An arginine juts from a helix on Barstar family protein 2, from Alcaligenaceae, with other basic residues nearby and a loop of proline and aromatic side chains alongside. This surface is the site for a 67-residue minibinder. All the structures and binding effects described here come from computer prediction, and none from measurements at the bench.

The target sequence: MVNSIDKQVQKLISQGGEFDGQSDLDAVKASLEGAEIACYRADCSKARNRSAVFRAVVKAVDYPEFFGSSFDGLYDCLNDTVADQRVGVGILLDDLHSADPDLEKDMSRLVDVLNEVADHARDQGKVFVFGIKHGGKHPEAVPGVVHNWSETPS

The starting binder: SLEEILAELKAILAENLGGAKSITELSKYVEPGSELAKELAVKYKGYGNDALDVMDAIDEVEFEIAQ

The two are predicted to dock like this:
């Protein structure tokens, strides 16, 4: 029996589009890279506004200029990134606090722009794959967990 | 104070954006693909990356002030 994740990944590889940010992200990434799709992770964990989310994207894809908080700029940035790749691009917006007051109003348009990039990539014979891992919606923090200096590279 | 740190961060941001703008202007007089053009691209990217980090720091300080 073909498992549902394998079916979802095969659609992503052939068509592009959105993957579930709550899925096994390491497995998704490995499958996309196996299909020669270049994968990027934008660390959105500290982003409190639209501009900060876009800065995380610019850093992740190593884009040569910043476009502030412009959705047209995001569209151009990601289209250029796809154009540099033979097969396609995958991007994870990781730990995005989509319920924050300064972000929640932008979420619908953000997803619309990402889908527009996927449509444009498809028209160019390439794929654009994206996922959003939502932060700040966890049921609860683990009590008594402490960070220590030896557990992070920083 | 947080206000003094914010003022310093904004000054650093302006310096990095100014550096990037200067590189853009210099690039007009440089042959595309030349070794000098590649060196300027590295400097431009350095200013840009530093500006992004400073903008993130500004966001954090402004959040702390607003608490």
């Amino acid at each position: 029996m073909v498992n549902s994740i394998d079916k979802q990944v095969q659609k992503l590889i052939s068509q592009g589009g959105e993957f579930d940010g709550q899925s096994d992200l390491d497995a998704v990434k490995a499958s996309l890279e196996g299909a020669e799709i270049a994968c990027y992770r934008a660390d959105c964990s500290k982003a409190r506004n639209r501009s900060a989310v876009f800065r995380a994207v610019v850093k992740a894809v190593d884009y040569p200029e910043f476009f502030g908080s412009s959705f047209d700029g995001l569209y151009d940035c990601l289209n250029d990134t796809v154009a540099d790749q033979r097969v396609g691009v995958g991007i994870l917006l990781d730990d995005l606090h989509s319920a924050d007051p300064d972000l929640e109003k932008d979420m619908s348009r953000l997803v619309d722009v990402l889908n527009e990039v996927a449509d444009h990539a498809r028209d160019q014979g390439k794929v654009f794959v994206f996922g959003i891992k939502h932060g700040g919606k966890h049921p609860e923090a683990v009590p008594g967990v402490v960070h220590n200096w030896s557990e992070t590279p920083s | 104070s947080l206000e003094e740190i914010l003022a310093e961060l904004k000054a650093i941001l302006a310096e990095n954006l100014g550096g990037a703008k200067s590189i853009t202007e210099l690039s007009k007089y440089v042959e595309p693909g030349s070794e000098l053009a590649k060196e300027l691209a590295v400097k431009y990217k350095g200013y840009g990356n530093d500006a992004l980090d400073v903008m993130d720091a500004i966001d954090e300080v402004e959040f702390e002030i607003a608490q």

That arginine is the target's R55. The binder meets the site with its second helix, where D56 and D59 form salt bridges to R55, and L52 and M55 lie against it. Each design is made from the best one so far, the incumbent, and compared with it.

## Glycine at 59

What happens when the binder takes the mutation D59->G? Binding is predicted to diminish sharply. The aspartate pairs with the target's R55 and hydrogen-bonds to its N49, whereas the glycine design cannot be placed on the target with confidence. Losing the carboxylate probably removes an anchor, and glycine may also loosen the helix.

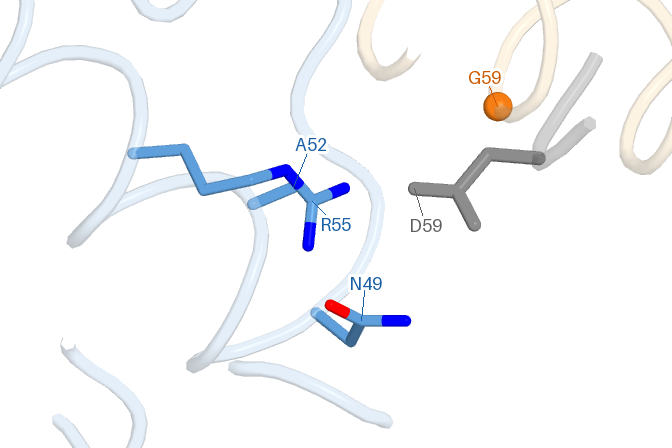
D59->G beside the target's N49, A52 and R55, with the old side chain gray, the new one orange and target residues blue. In every panel, a dashed line is a polar contact in that particular model; the description keeps to bonds found in a majority of the models.

## Positions 44 and 49

How does the binder fare with Y44->R/N49->F? The pair is predicted to boost binding and becomes the incumbent. The pose shifts, and F49 rests against the target's D62, where the asparagine had no lasting contact. Y44 only grazed the target's P64 and E65, and R44 holds on to nothing. The ring's added contact is a plausible cause, though the mutations are not tested separately.

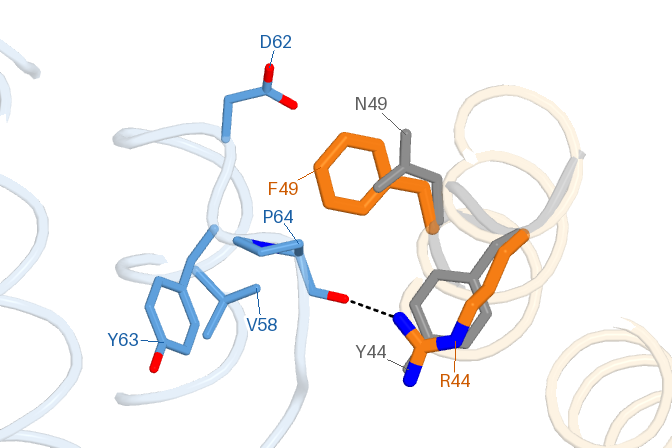
N49->F/Y44->R near the target's V58, D62, Y63 and P64, with the old binder laid onto the new pose.

## Lysine at 53

Can the binder reverse a charge with D53->K? Doing so is predicted to diminish binding. D53 forms a salt bridge with the target's K59, while the lysine finds no partner. It presumably both forfeits an attraction and puts like charges close together.

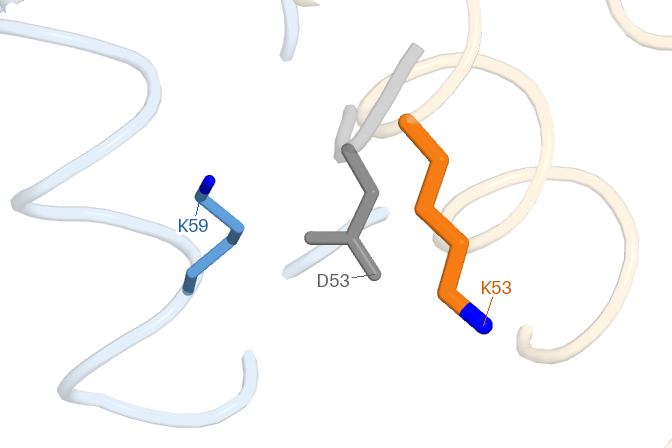
D53->K and the target's K59.

## One mutation in each helix

What comes of A20->I/F63->Y? Predicted binding gets a boost, and both mutations are carried forward. In the binder's first helix, I20 reaches the target's F67, which the alanine did not. Y63 lies against the target's R48 just as the phenylalanine did. The new hydrophobic contact could explain the gain, but the tyrosine may share in it.

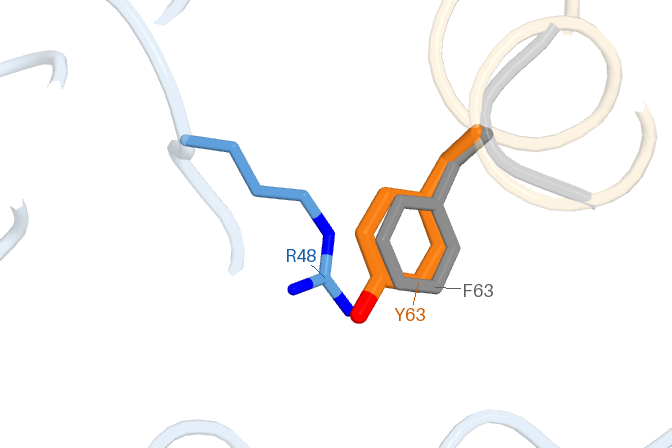
F63->Y at the target's R48, with the old binder laid onto the new pose.

## Tyrosine at 59

Could an aromatic ring serve in the binder, through D59->Y? Predicted binding diminishes greatly. The tyrosine leans on the target's R48 instead of pairing with R55, and the binder's E60 loses its own salt bridge to R48. Ring contact seems a poor substitute for these charge pairs.

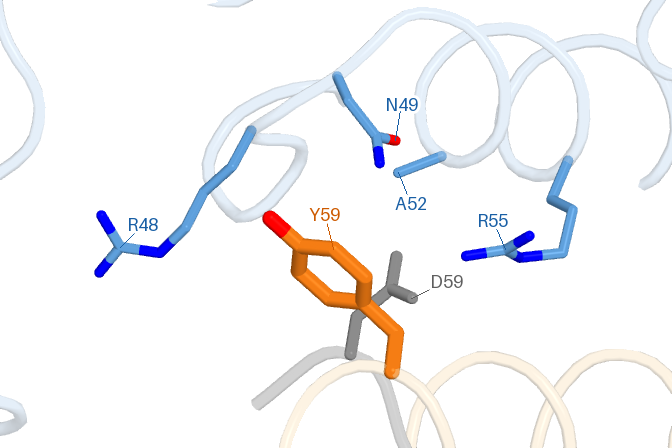
D59->Y among the target's R48, N49, A52 and R55.

## Positions 44, 48 and 52

What do R44->N/G48->L/L52->Y do together? They are predicted to diminish binding. The binder's R44, which in the incumbent has come to pair with the target's E65, gives way to an asparagine that merely brushes P64. L48 fills space against the target's P64, E65 and F66, while Y52 trades P64 and F67 for F66.

The pose moves, taking the binder's L17 and I20 off the target's F67 and its K45 off P64. These losses apparently outweigh the new packing, though no single mutation can be blamed.

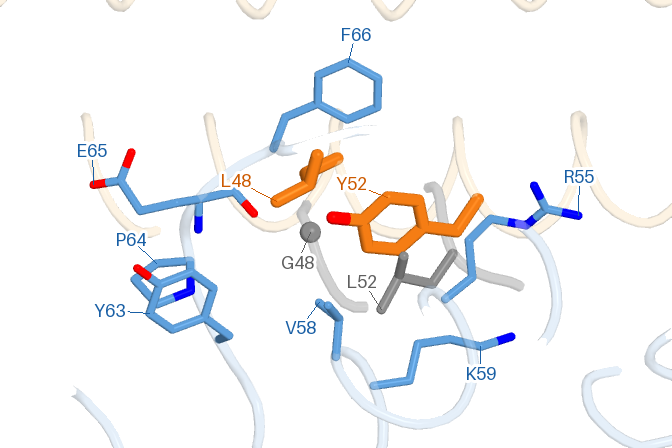
L52->Y/G48->L facing the target's R55, V58, K59 and P64 to F66.

## Valine at 55

Is one hydrophobic residue as good as another in M55->V? The swap is predicted to diminish binding severely. The binder's methionine spans the target's R55 and F67, but valine touches only R55. It is probably too short to reach the ring, and its branching is also less suited to a helix.

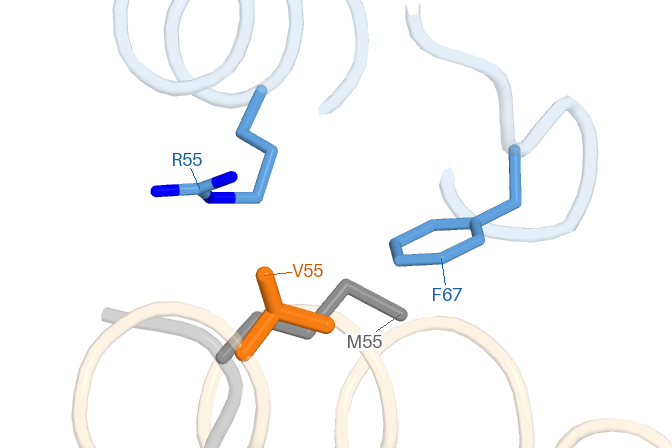
M55->V with the target's R55 and F67.

## Positions 50, 55 and 59

Where does D50->G/M55->Y/D59->E leave the binder? Its predicted binding is much diminished. Y55 still meets the target's R55 and F67, E59 keeps the bridge to R55 and adds a hydrogen bond to N49, and position 50 stays clear of the target. The contacts do not explain the drop. Strain from larger side chains and a helix weakened by glycine are both possibilities.

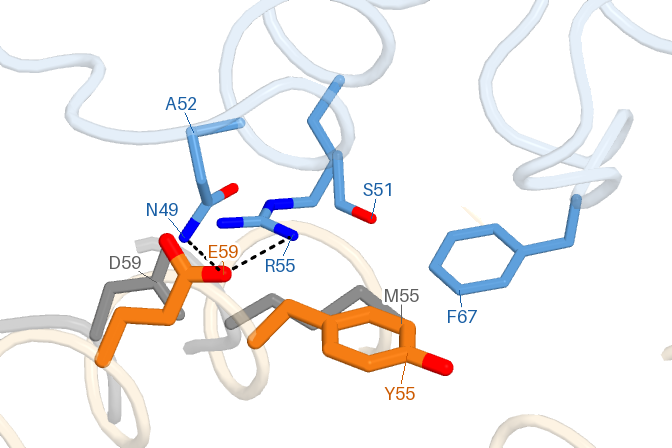
D59->E/M55->Y near the target's N49, R55 and F67.

## Positions 59 and 64

What follows from D59->R/E64->I? Binding is predicted to diminish steeply, and no reliable pose emerges. The binder's E64 only skimmed the target's A141, whereas D59 was paired with R55. Setting arginine opposite arginine is the likelier problem, in keeping with the other replacements of this aspartate.

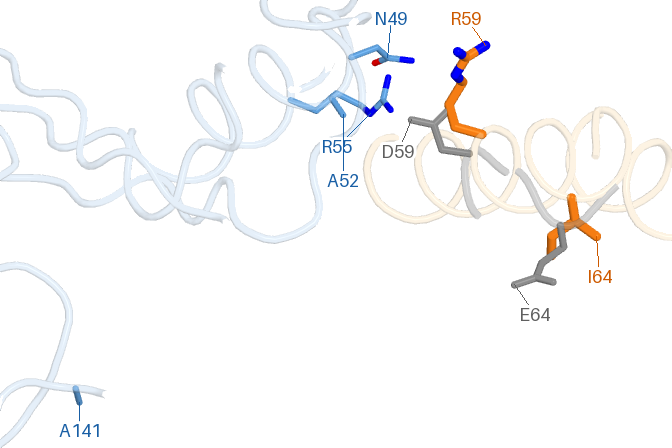
D59->R/E64->I with the target's N49, A52, R55 and A141.

## Positions 49, 50 and 63

What if the binder takes F49->N/D50->E/Y63->F? These mutations diminish predicted binding. By now F49 covers the target's K59, D62 and P64, and asparagine retains only P64. Position 63 stays on the target's R48, and neither acid at 50 makes steady contact. The shrunken contact at 49 is the most visible explanation, although it is not isolated.

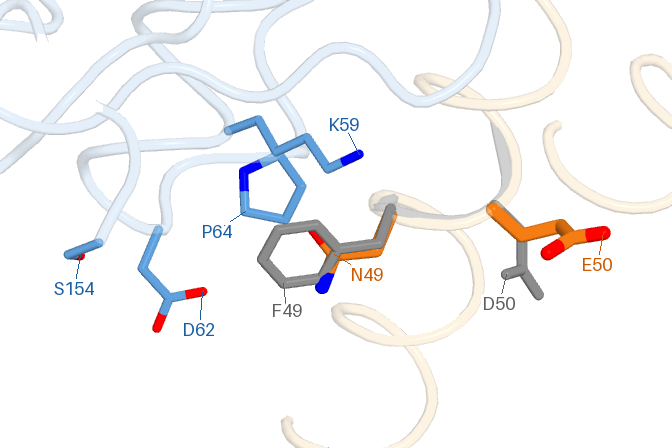
F49->N/D50->E with the target's K59, D62, P64 and S154.

## Positions 52 and 59

How is L52->A/D59->E tolerated? Binding is expected to diminish drastically, with the binder's placement left uncertain. L52 sits amid the target's R55, V58, K59, P64 and F67, a space alanine is unlikely to fill. Glutamate preserves the charge at 59 but lengthens its reach, so it may contribute too.

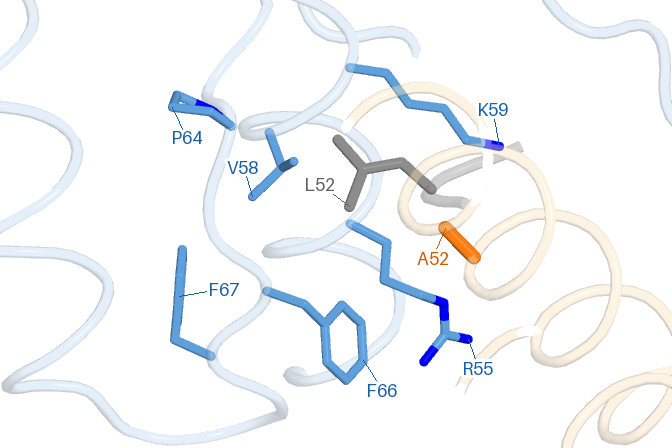
L52->A amid the target's R55, V58, K59, P64, F66 and F67.

## Positions 56, 63 and 64

What is the effect of D56->Q/Y63->I/E64->A? The set is predicted to diminish binding by a wide margin. The binder's D56 bridges the target's R55 and K59, but neutral glutamine only grazes K46 and R55. I63 touches the target's R48 and V142, and A64 gives up a faint contact with A141. The pose shifts and the binder's E60 parts from R48, so broken charge pairing is the probable cause.

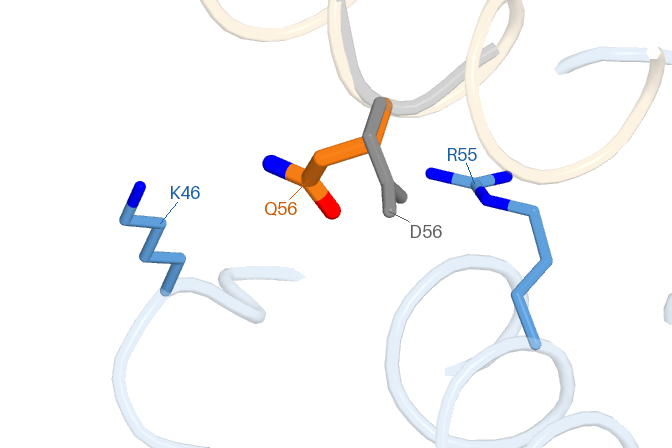
D56->Q near the target's K46 and R55, with the old binder laid onto the new pose.

## Phenylalanine at 48

Is there room for G48->F in the binder? The mutation is predicted to boost binding, making this the new incumbent. Glycine scarcely reached the target's P64 and F67, while the ring nestles against V58 and the loop from P64 to F67.

As the pose adjusts, the binder's R44 hydrogen-bonds to the backbone of the target's P64, and F49 reaches V58. The binder's I20 and A51 leave F67, and its K45 stops packing against D62. Covering this largely nonpolar patch seems worth those losses.

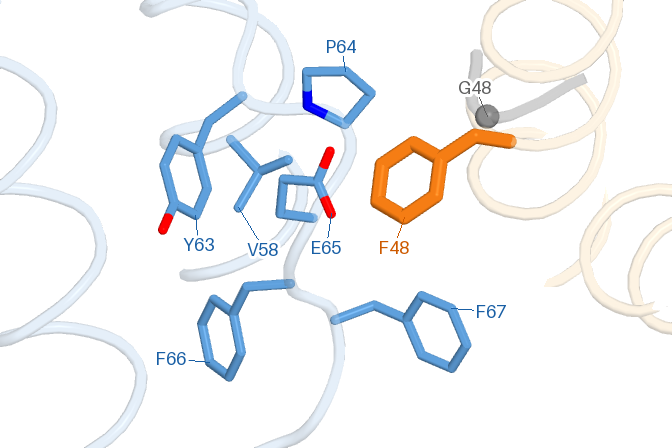
G48->F against the target's V58 and Y63 to F67.

## Positions 17, 55 and 56

Can polar residues stand in, as in L17->H/M55->S/D56->S? Predicted binding diminishes heavily, and the model finds no dependable arrangement for the complex. In the incumbent, L17 and M55 both contact the target's F67, M55 also lies along R55, and D56 pairs with R55 and K59. Hydrophobic cover and charge are removed at once, so their shares cannot be separated.

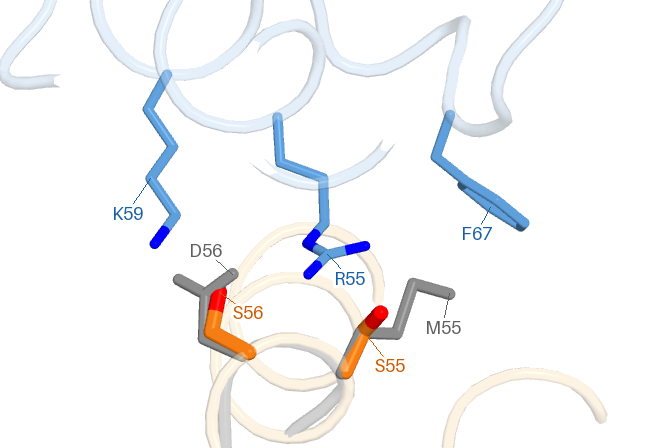
M55->S/D56->S near the target's R55, K59 and F67, with the variant laid onto the earlier design's pose.

## Positions 48, 52 and 60

What about F48->I/L52->Y/E60->Y? The combination is predicted to diminish binding. I48 keeps the target's E65 and F66 but loses V58, P64 and F67. Y52 gains F66 and a hydrogen bond to the backbone of F67, yet leaves K59, and Y60 gives up the salt bridge to the target's R48. In the shifted pose, the binder's F49 moves from the target's P64 to its Y63. The new contacts apparently fail to repay the lost packing and charge.

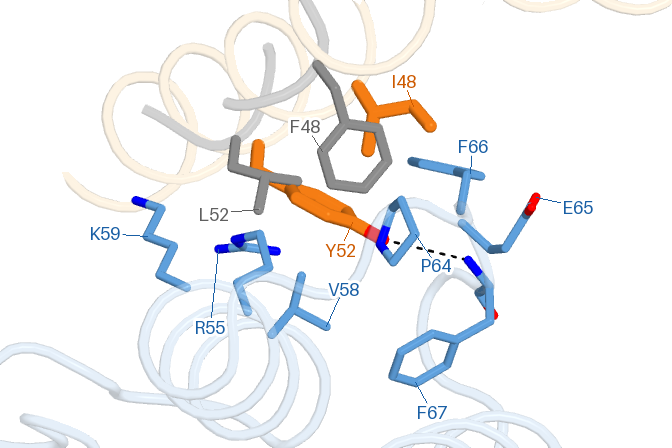
L52->Y/F48->I facing the target's R55, V58, K59 and P64 to F67.

## Phenylalanine at 52

How does L52->F do on its own? It is predicted to diminish binding. The ring keeps the target's R55 and V58 but exchanges K59 and F67 for F66, and the binder's D56 loses its bridge to K59. Together with the tyrosine designs, this suggests that leucine's shape fits here better than an aromatic ring does.

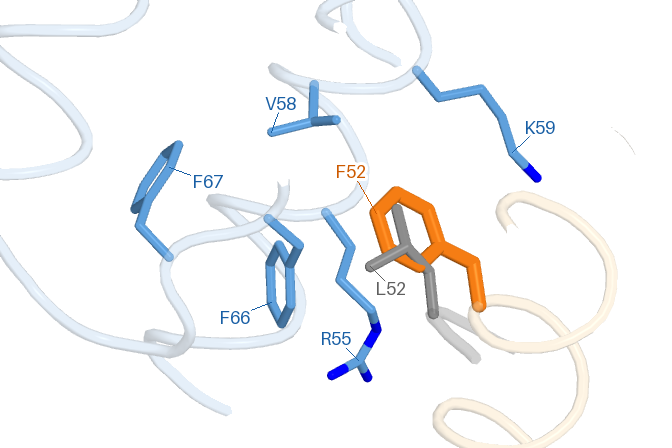
L52->F among the target's R55, V58, K59, F66 and F67.

## Positions 48 and 52

What do long basic side chains bring in F48->K/L52->R? Binding is predicted to diminish markedly, and the binder has no trustworthy pose. F48 and L52 together cover the target's V58 and F67. Their replacements would probably bury charge on that patch and face repulsion from the target's R55 and K59.

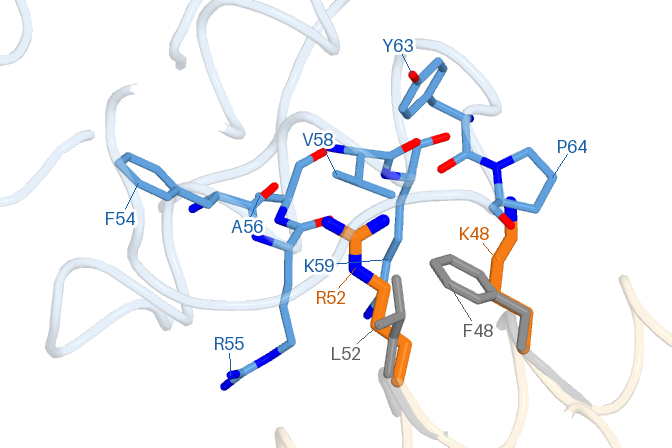
F48->K/L52->R near the target's R55, V58, K59 and P64, with the variant laid onto the earlier design's pose.

## Positions 21, 43 and 50

What does K21->D/K43->E/D50->N change? It is predicted to boost binding and takes over as the incumbent. None of these binder positions steadily touches the target before or after, so contacts offer no explanation. The binder becomes more negative overall, which might suit a basic site at longer range.

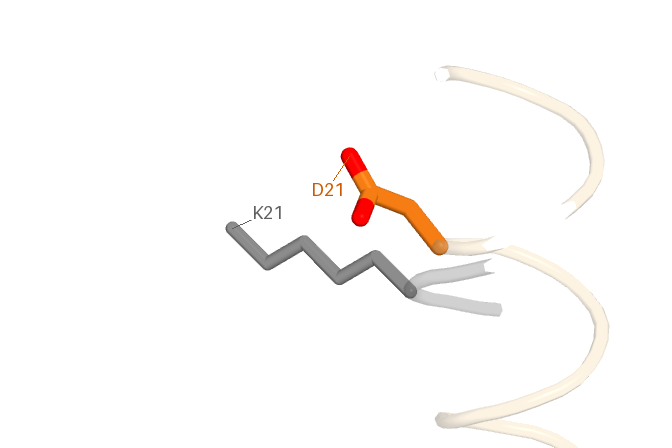
K21->D, with no target residue close enough to be drawn.

## What the target wants

That design is the best overall. It carries A20->I/K21->D/K43->E/Y44->R/G48->F/N49->F/D50->N/F63->Y, has a confidently modelled interface, and is predicted to bind far better than the start.

Its sequence: SLEEILAELKAILAENLGGIDSITELSKYVEPGSELAKELAVERKGYFFNALDVMDAIDEVEYEIAQ

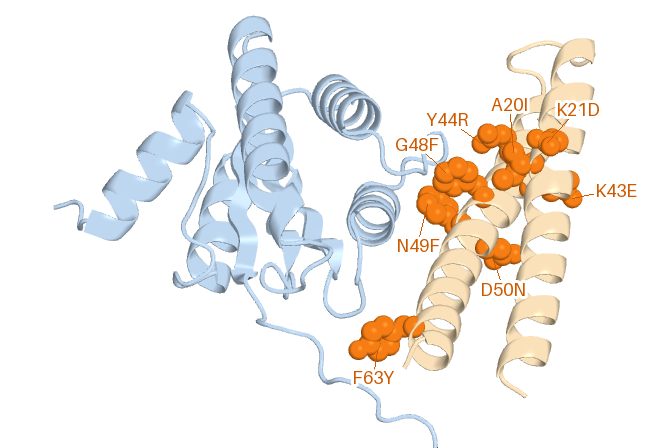
The final complex, with the target pale blue, the binder pale orange and side chains that differ from the start as orange spheres.

The predictions favor a helix that offers acids to the target's basic residues. The binder's D59 pairs with the target's R55 and N49, D56 with R55 and K59, D53 with K59, and E60 with R48. Aspartate at 59 has the strongest support, since every design that replaces it fares far worse, including those with glutamate among other mutations.

Beside these acids, the predictions favor closely fitted hydrophobic side chains: the binder's F48 and F49 over the target's V58 and P64, L52 among R55, V58, K59 and F67, and M55 reaching from R55 to F67. At the edges, the binder's L17 meets F67, R44 bonds to the backbone of P64, K45 pairs with D62, and Y63 lies on R48, though none of these is tested alone.

The predictions argue against neutralizing or reversing the interface acids, shortening the binder's residue 55, putting a ring at 52, and bringing positive charge into the hydrophobic patch at 48 and 52.